Student: Which surface does the binder cover on this target, a DUF3047 domain-containing protein from Rhodobacterales?

Target: MRIVLSAALAALTCLSAPAAWSAPVSFDESWKHQRFSLFSRNEYARRGGALDVASDGAVSLLYRELPQSAWRASGASWSWQVSQSVPPTDLARKGGDDRNLALYFVFLPEAEAERVAGSRVTELLSNDAVRVLVYVWGGEHARGAVLDSPYLGARGKTVVLRGAGTGEARESVDLAADYARAFGGQATSLVGLAVSGDSDDTDSAIRARIMGLQVR

Starting binder: NLYRKLFEEIKDYFLELADEYEDKDDEFKEIMKIFGELEELYFKDDPDDDDEFEKKFKEFLEKLEKFAEKKKDDNDAAKKALEQVKIVKDKIKQ

Predicted structure:
């Protein structure tokens, strides 16, 4: 009788453990294209579970807002592959920082996020309160390097996950820990995501795919 | 400079419109040429170019307005661009 009760208690504590919250992020028409100049754009093919990226001497951004249910996300995971890569570059150098893929995590304090809801991504990125973690496949730096963003200043940090080259990888990141290391303090609301590929400085080409994006 | 600031306020509206028309419309390609010249002057950021920038910007606005009027009922980006042109023109009058 006492042994059965102890086993029931252990089973109950196992059954009462909450499942980790997680949400898939579909690559659908909620992702809006943003170019930064007239004669430079990437091709983005939205496949739902995947995003195909082709860049030919170009740079542009694909951005989406996240619903408030995702604003407290503290982690993310995805897979990505690169079949054609730009050469290694110095990711801290403005105008010389080509990289195959960058995945942007855009944070704003909750009150500010509510105030500026629906703004263009270029307006959000120029907001003094914005903080951006940029996870990169590209550059000449080692995995784990944390670099100043040449374009965002103190508002953005680049986190290198893969150096320039082809291949495939699965990523899992602790956004809360990376935010604290990059900016200090607790992460604010995760209000949006962006993807880019940059091949315009090296006049080169990218062929890549992002798959299975989830925030948690 | 007023006109460089106003260029900043309209450029994303034009770039969105370019995603729709850049390969399809000869009138739009002419406007793209003027916009490209404005981008070059904007990036150079030389005060000696301020008069040239103003002249090209006004030409750009006039042509963009005419194009967007033709397309506003067919395309939401054209409608938004037209609304922004009117806002920018009002600021020039002030």

Tutor: Mostly one stretch, where the target's strand residues H33 and Q34 lead into a loop carrying R35, F36, S37, L38, F39 and R41. The target's R120 and T122 complete the patch, which mixes positive charge with hydrophobic side chains. The binder meets it mainly with helices 1 and 2. All structures and interface effects here are computed, not measured. Each round makes a substitution in the template, the best design so far.

Student: What does F35K do to binding?

Tutor: It is predicted to weaken binding sharply. The binder's F35, in helix 2, rests against the target's L38, and with lysine there the complex cannot be modelled reliably. A charged side chain is probably a poor replacement for an aromatic ring beside leucine.

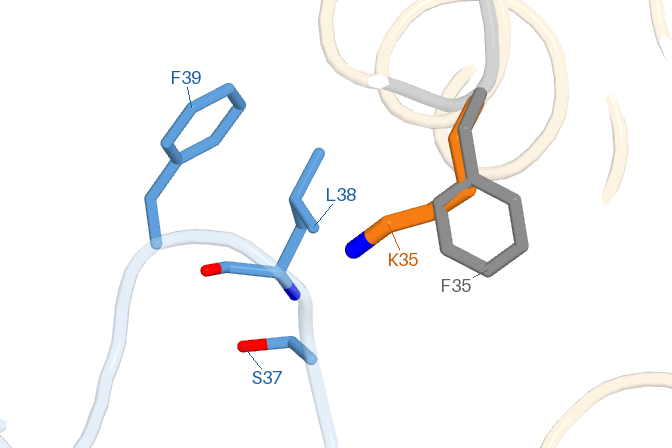
F35K laid onto the earlier design's pose near the target's S37, L38 and F39, with the old side chain gray, the new one orange and target residues blue. The close-ups each come from a single predicted structure, whose polar contacts are dashed; the text counts only contacts that most of the models share.

Student: Does G36A undermine what the template already does well?

Tutor: No, the prediction is that it builds on it. Glycine at this helix 2 position only grazes the target's L38 and F39, whereas alanine's methyl group settles against F39. The binder's D12 also gains packing with the target's T122. Alanine likely fills a small gap, and it generally suits helices better than glycine. G36A enters the template.

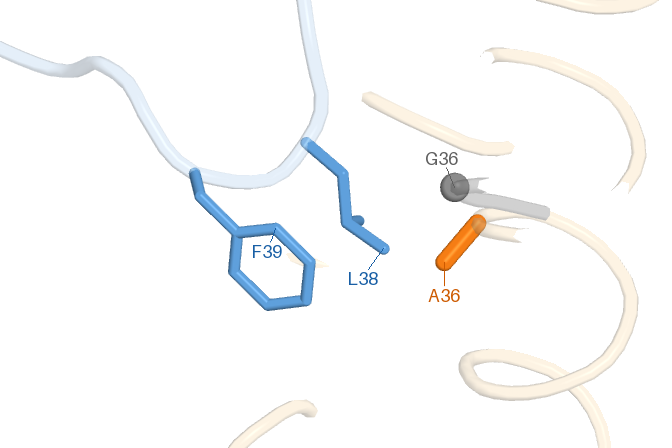
G36A with the target's L38 and F39.

Student: Is this binder improved by D12S?

Tutor: It appears not; predicted binding worsens. In helix 1, D12 hydrogen bonds to the target's Q34 and T122 and lies against T122. Serine instead hydrogen bonds to the target's R120, while the binder's Y13 gains a bond to the target's E123. These new bonds apparently fail to replace the carboxylate's.

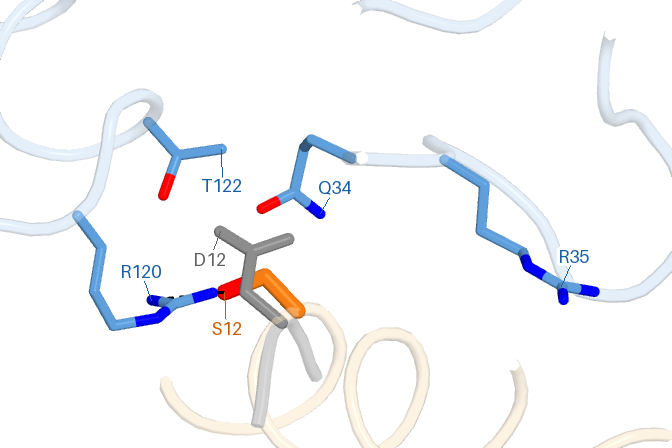
D12S with the target's Q34, R35, R120 and T122.

Student: Does D49Y make a better or a worse binder?

Tutor: Neither; it is predicted to stay comparable. Position 49 is in the binder's helix 3, where neither aspartate nor tyrosine keeps contact with the target, so the ring has no target surface to use. The template keeps D49.

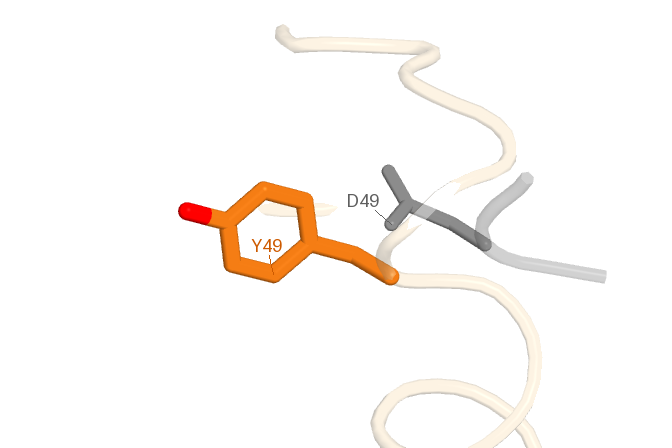
D49Y, with no target residue close enough to draw.

Student: What does D48K do to binding?

Tutor: Nothing notable; modelled binding holds steady. This neighbour in helix 3 has no lasting target contact before or after, which probably explains why even a charge reversal matters little. D48 stays.

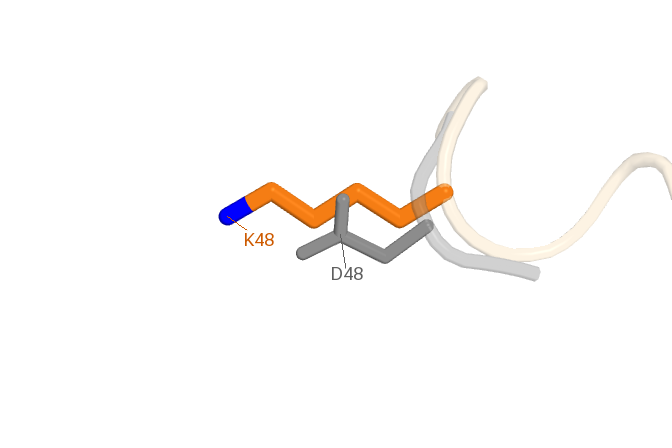
D48K, with no target residue near enough to show.

Student: Does E22Y undermine the template's hold on the target?

Tutor: Yes, severely, by prediction. E22, in helix 1, forms salt bridges with the target's R35 and R41. The tyrosine variant has no trustworthy bound arrangement. A bulky, neutral ring presumably cannot stand in for a negative charge that meets those arginines.

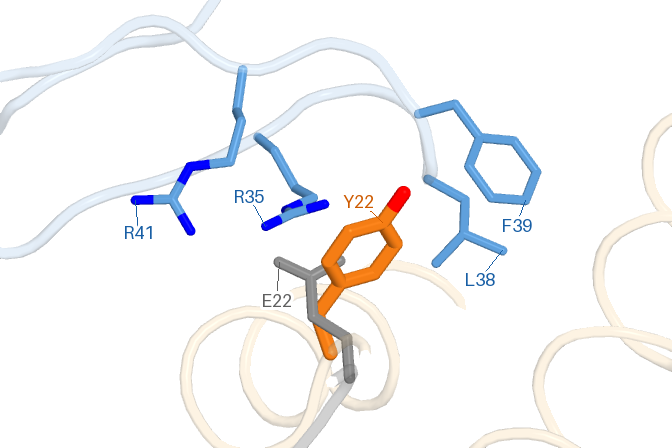
E22Y with the target's R35, L38, F39 and R41.

Student: Is the binder improved by A18V?

Tutor: It seems not; computed binding declines. A18, in helix 1, lightly brushes the target's R35 and L38, and valine presses against both. The binder's Y13 gains a hydrogen bond to the target's E123, and its E16 gains packing with the target's R120, but its D12 loses the bond to the target's Q34. The branched side chain may nudge the helix out of place, so more contact need not mean a better fit.

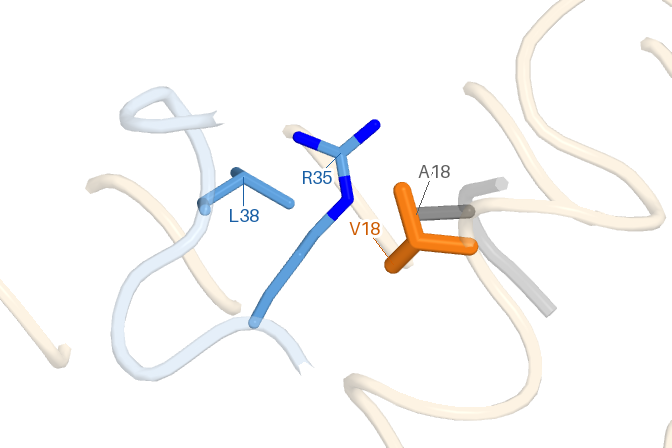
A18V with the target's R35 and L38.

Student: Would E16L give a better binder or a worse one?

Tutor: A worse one, as modelled. E16, in helix 1, makes a salt bridge with the target's R120, while leucine only skims H33, Q34 and R120. The binder's Y13 picks up a hydrogen bond to R120, but its D12 lets go of the target's Q34. Leucine seems to sacrifice a charge pair without finding useful hydrophobic contact.

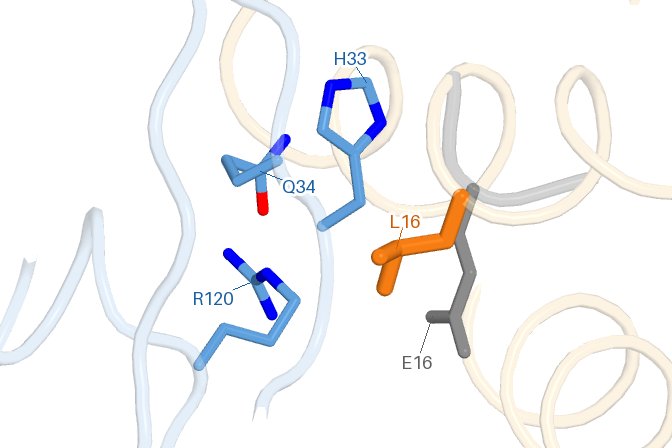
E16L with the target's H33, Q34 and R120.

Student: What does L15A do to binding?

Tutor: It greatly weakens predicted binding. From helix 1, L15 nestles against the target's loop along R35, F36, S37 and L38. With alanine, the binder's placement becomes uncertain. Shrinking this side chain likely leaves a hollow in the middle of the interface.

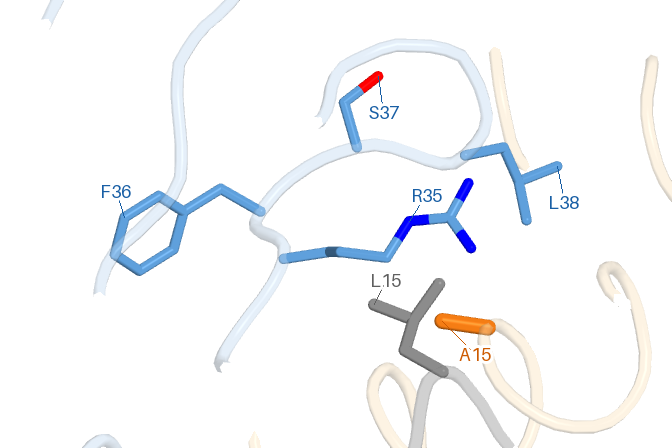
L15A with the target's R35, F36, S37 and L38.

Student: Does A18K undermine what the template does well?

Tutor: Yes, the predicted damage is large. Alanine just reaches the target's R35 and L38, and lysine yields no dependable model of the complex. Given valine's result, crowding is a plausible cause, perhaps compounded by a positive charge near R35.

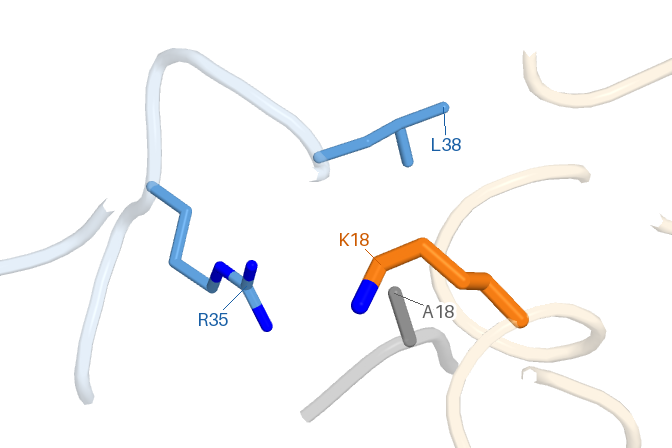
A18K with the target's R35 and L38.

Student: Is the binder improved by E16K?

Tutor: Apparently not; binding is expected to worsen. The salt bridge from position 16 to the target's R120 disappears, and lysine hydrogen bonds to the backbone of the target's H33. The binder's K11 gains a bond to the target's F36 backbone, and its D12 forms a salt bridge with R120. Even so, both leucine and lysine fall short, suggesting that the acid at 16 is worth having.

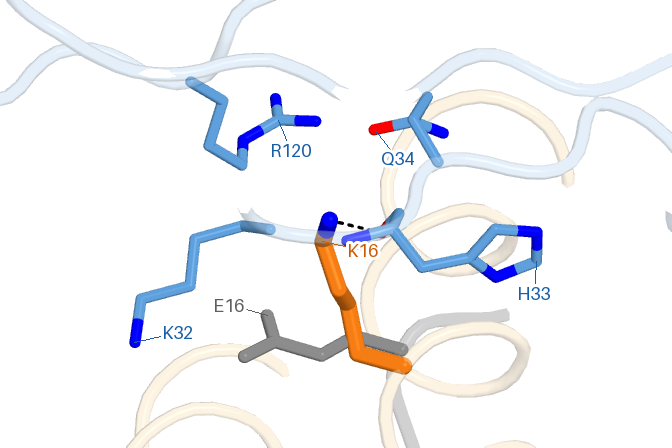
E16K with the target's K32, H33, Q34 and R120.

Student: Does E39M make this a better or a worse binder?

Tutor: A much worse one, in the prediction. The binder's E39, in helix 2, lies against the target's S37 and L38 and hydrogen bonds to the L38 backbone. Methionine leaves the binding arrangement unresolved. It has similar reach but no carboxylate, so that backbone bond is probably important.

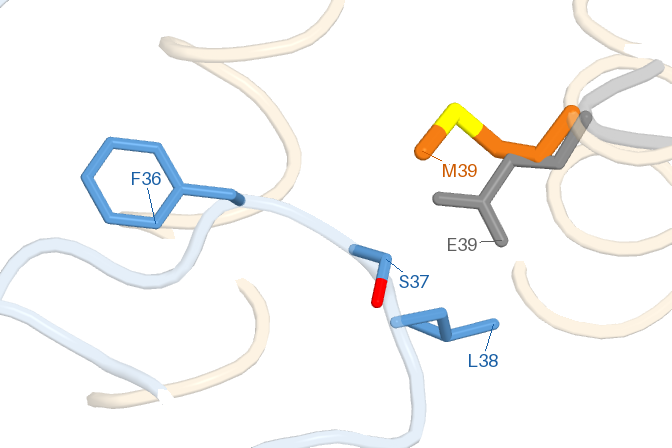
E39M laid onto the earlier design's pose, with the target's F36, S37 and L38.

Student: What does A36K do to binding?

Tutor: It weakens computed binding. The binder's A36 sits against the target's F39, whereas lysine loses that contact and only glances off L38. Taken with glycine, this suggests a spot suited to a small nonpolar side chain.

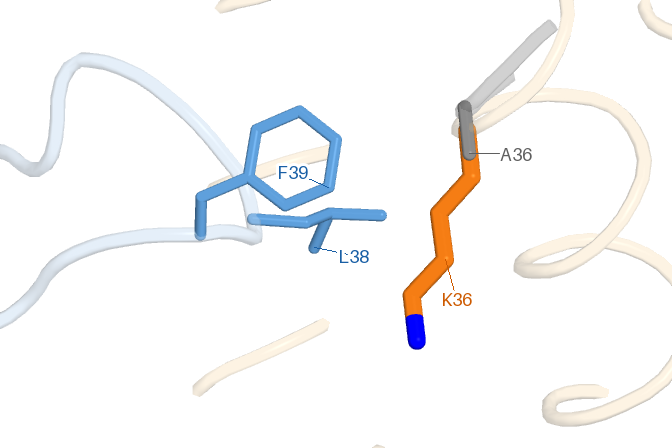
A36K with the target's L38 and F39.

Student: Does A78V undermine the template?

Tutor: No, it is predicted to build on it. Position 78 is in the binder's helix 4, and neither residue has steady contact with the target, so the contacts do not explain the gain. Valine might alter packing within the binder, but that is speculation. A78V joins G36A in the template.

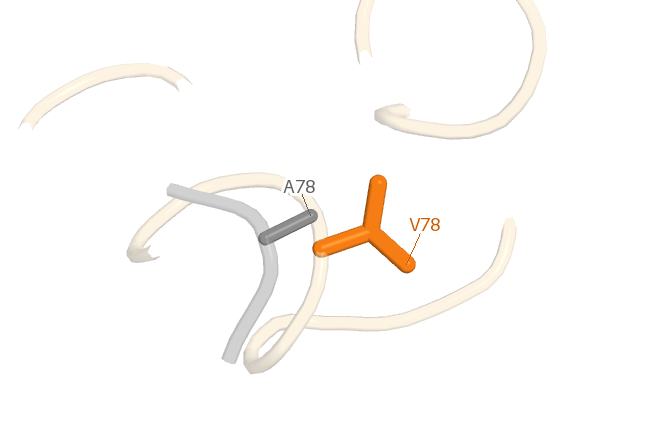
A78V, with no target residue close enough to draw.

Student: Is this binder improved by A18W?

Tutor: It appears not; predicted binding falls steeply. Where alanine makes only faint contact with the target's R35 and L38, tryptophan gives no credible bound structure. Valine, lysine and tryptophan differ chemically, yet all are larger than alanine and all fare worse, which points to limited room.

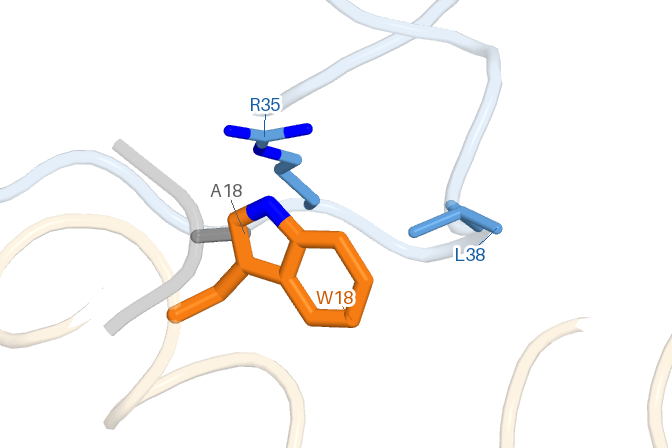
A18W with the target's R35 and L38.

Student: Is the binder better or worse with E22D?

Tutor: Far worse, as computed. Aspartate keeps the charge but loses the salt bridges to the target's R35 and R41, with no stable contact in their place. The binder's K80 also ends up near the target's R120, positive beside positive. Aspartate is a methylene shorter than glutamate, so with tyrosine's result, position 22 seems to need both charge and reach.

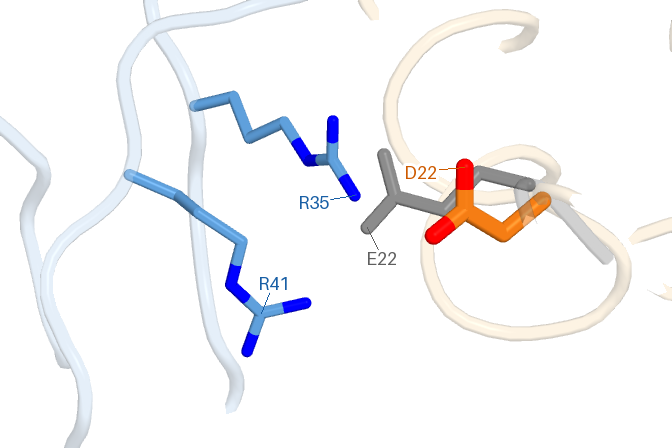
E22D with the target's R35 and R41.

Student: What does L15Y do to binding?

Tutor: It strengthens predicted binding substantially. Tyrosine keeps leucine's contacts with the target's R35, F36, S37 and L38 and adds a hydrogen bond to the F36 backbone. The binder's F14 also comes to rest against the target's L38. The ring likely supplies the bulk that alanine lacks, while also satisfying a polar backbone group in the loop. L15Y goes into the template.

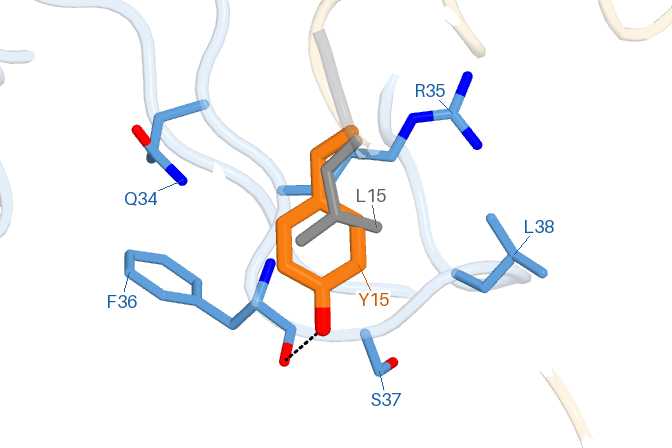
L15Y with the target's Q34, R35, F36, S37 and L38.

Student: Does D12L undermine what the template does well?

Tutor: Yes, predicted binding suffers heavily. Leucine gives up aspartate's hydrogen bonds to the target's Q34 and T122 and leans on R120 instead. Serine also loses those bonds and fares worse, so the carboxylate's fit with Q34 and T122 appears to be what counts.

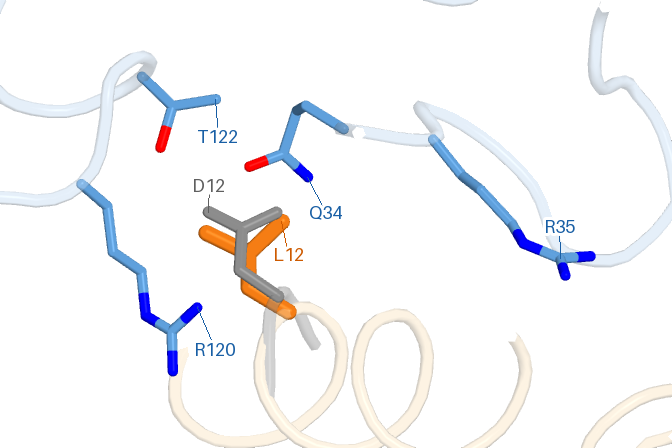
D12L with the target's Q34, R35, R120 and T122.

Student: Which design comes out best overall?

Tutor: The one carrying L15Y/G36A/A78V. It is predicted to bind far better than the starting binder, and its interface is modelled with confidence.

Final binder: NLYRKLFEEIKDYFYELADEYEDKDDEFKEIMKIFAELEELYFKDDPDDDDEFEKKFKEFLEKLEKFAEKKKDDNDAVKKALEQVKIVKDKIKQ

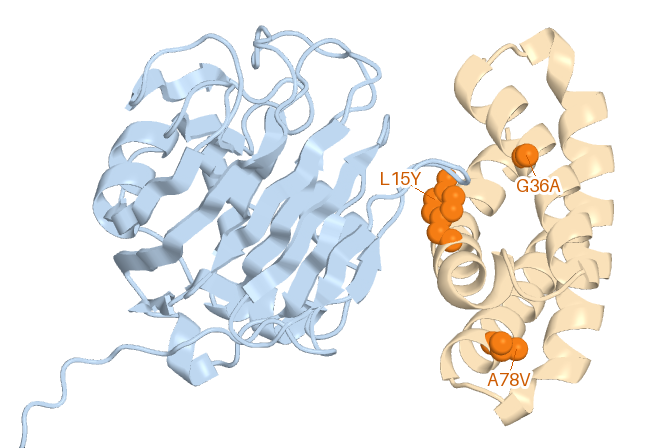
The whole final complex, with the target pale blue, the binder pale orange and the side chains that differ from the start as orange spheres.

Student: So what does this target want from a binder?

Tutor: The predictions favor hydrophobic cover for its loop, surrounded by well-placed acids. At the centre, binder position 15 needs a large side chain, and tyrosine is the best of those tried, both packing against the loop and bonding to its backbone. The binder's F35 meets the target's L38, and a small nonpolar A36 meets the target's F39. The binder's F14, M32 and F43 add packing along the loop, though no round tests them.

Among the binder's acids, the predictions favor D12 for the target's Q34 and T122, E16 for R120, E22 for R35 and R41, and E39 for the L38 backbone. The binder's D19 also engages the target's H33, R35 and R41, but is untested. Away from the interface, valine is favored at binder position 78 for unclear reasons, while the substitutions at 48 and 49 make little difference.

In the binder, the predictions argue against enlarging A18, shrinking position 15, putting lysine at 35 or 36, or trading the tested interface acids for neutral or positive side chains. At position 22, even a shorter acid is one to avoid.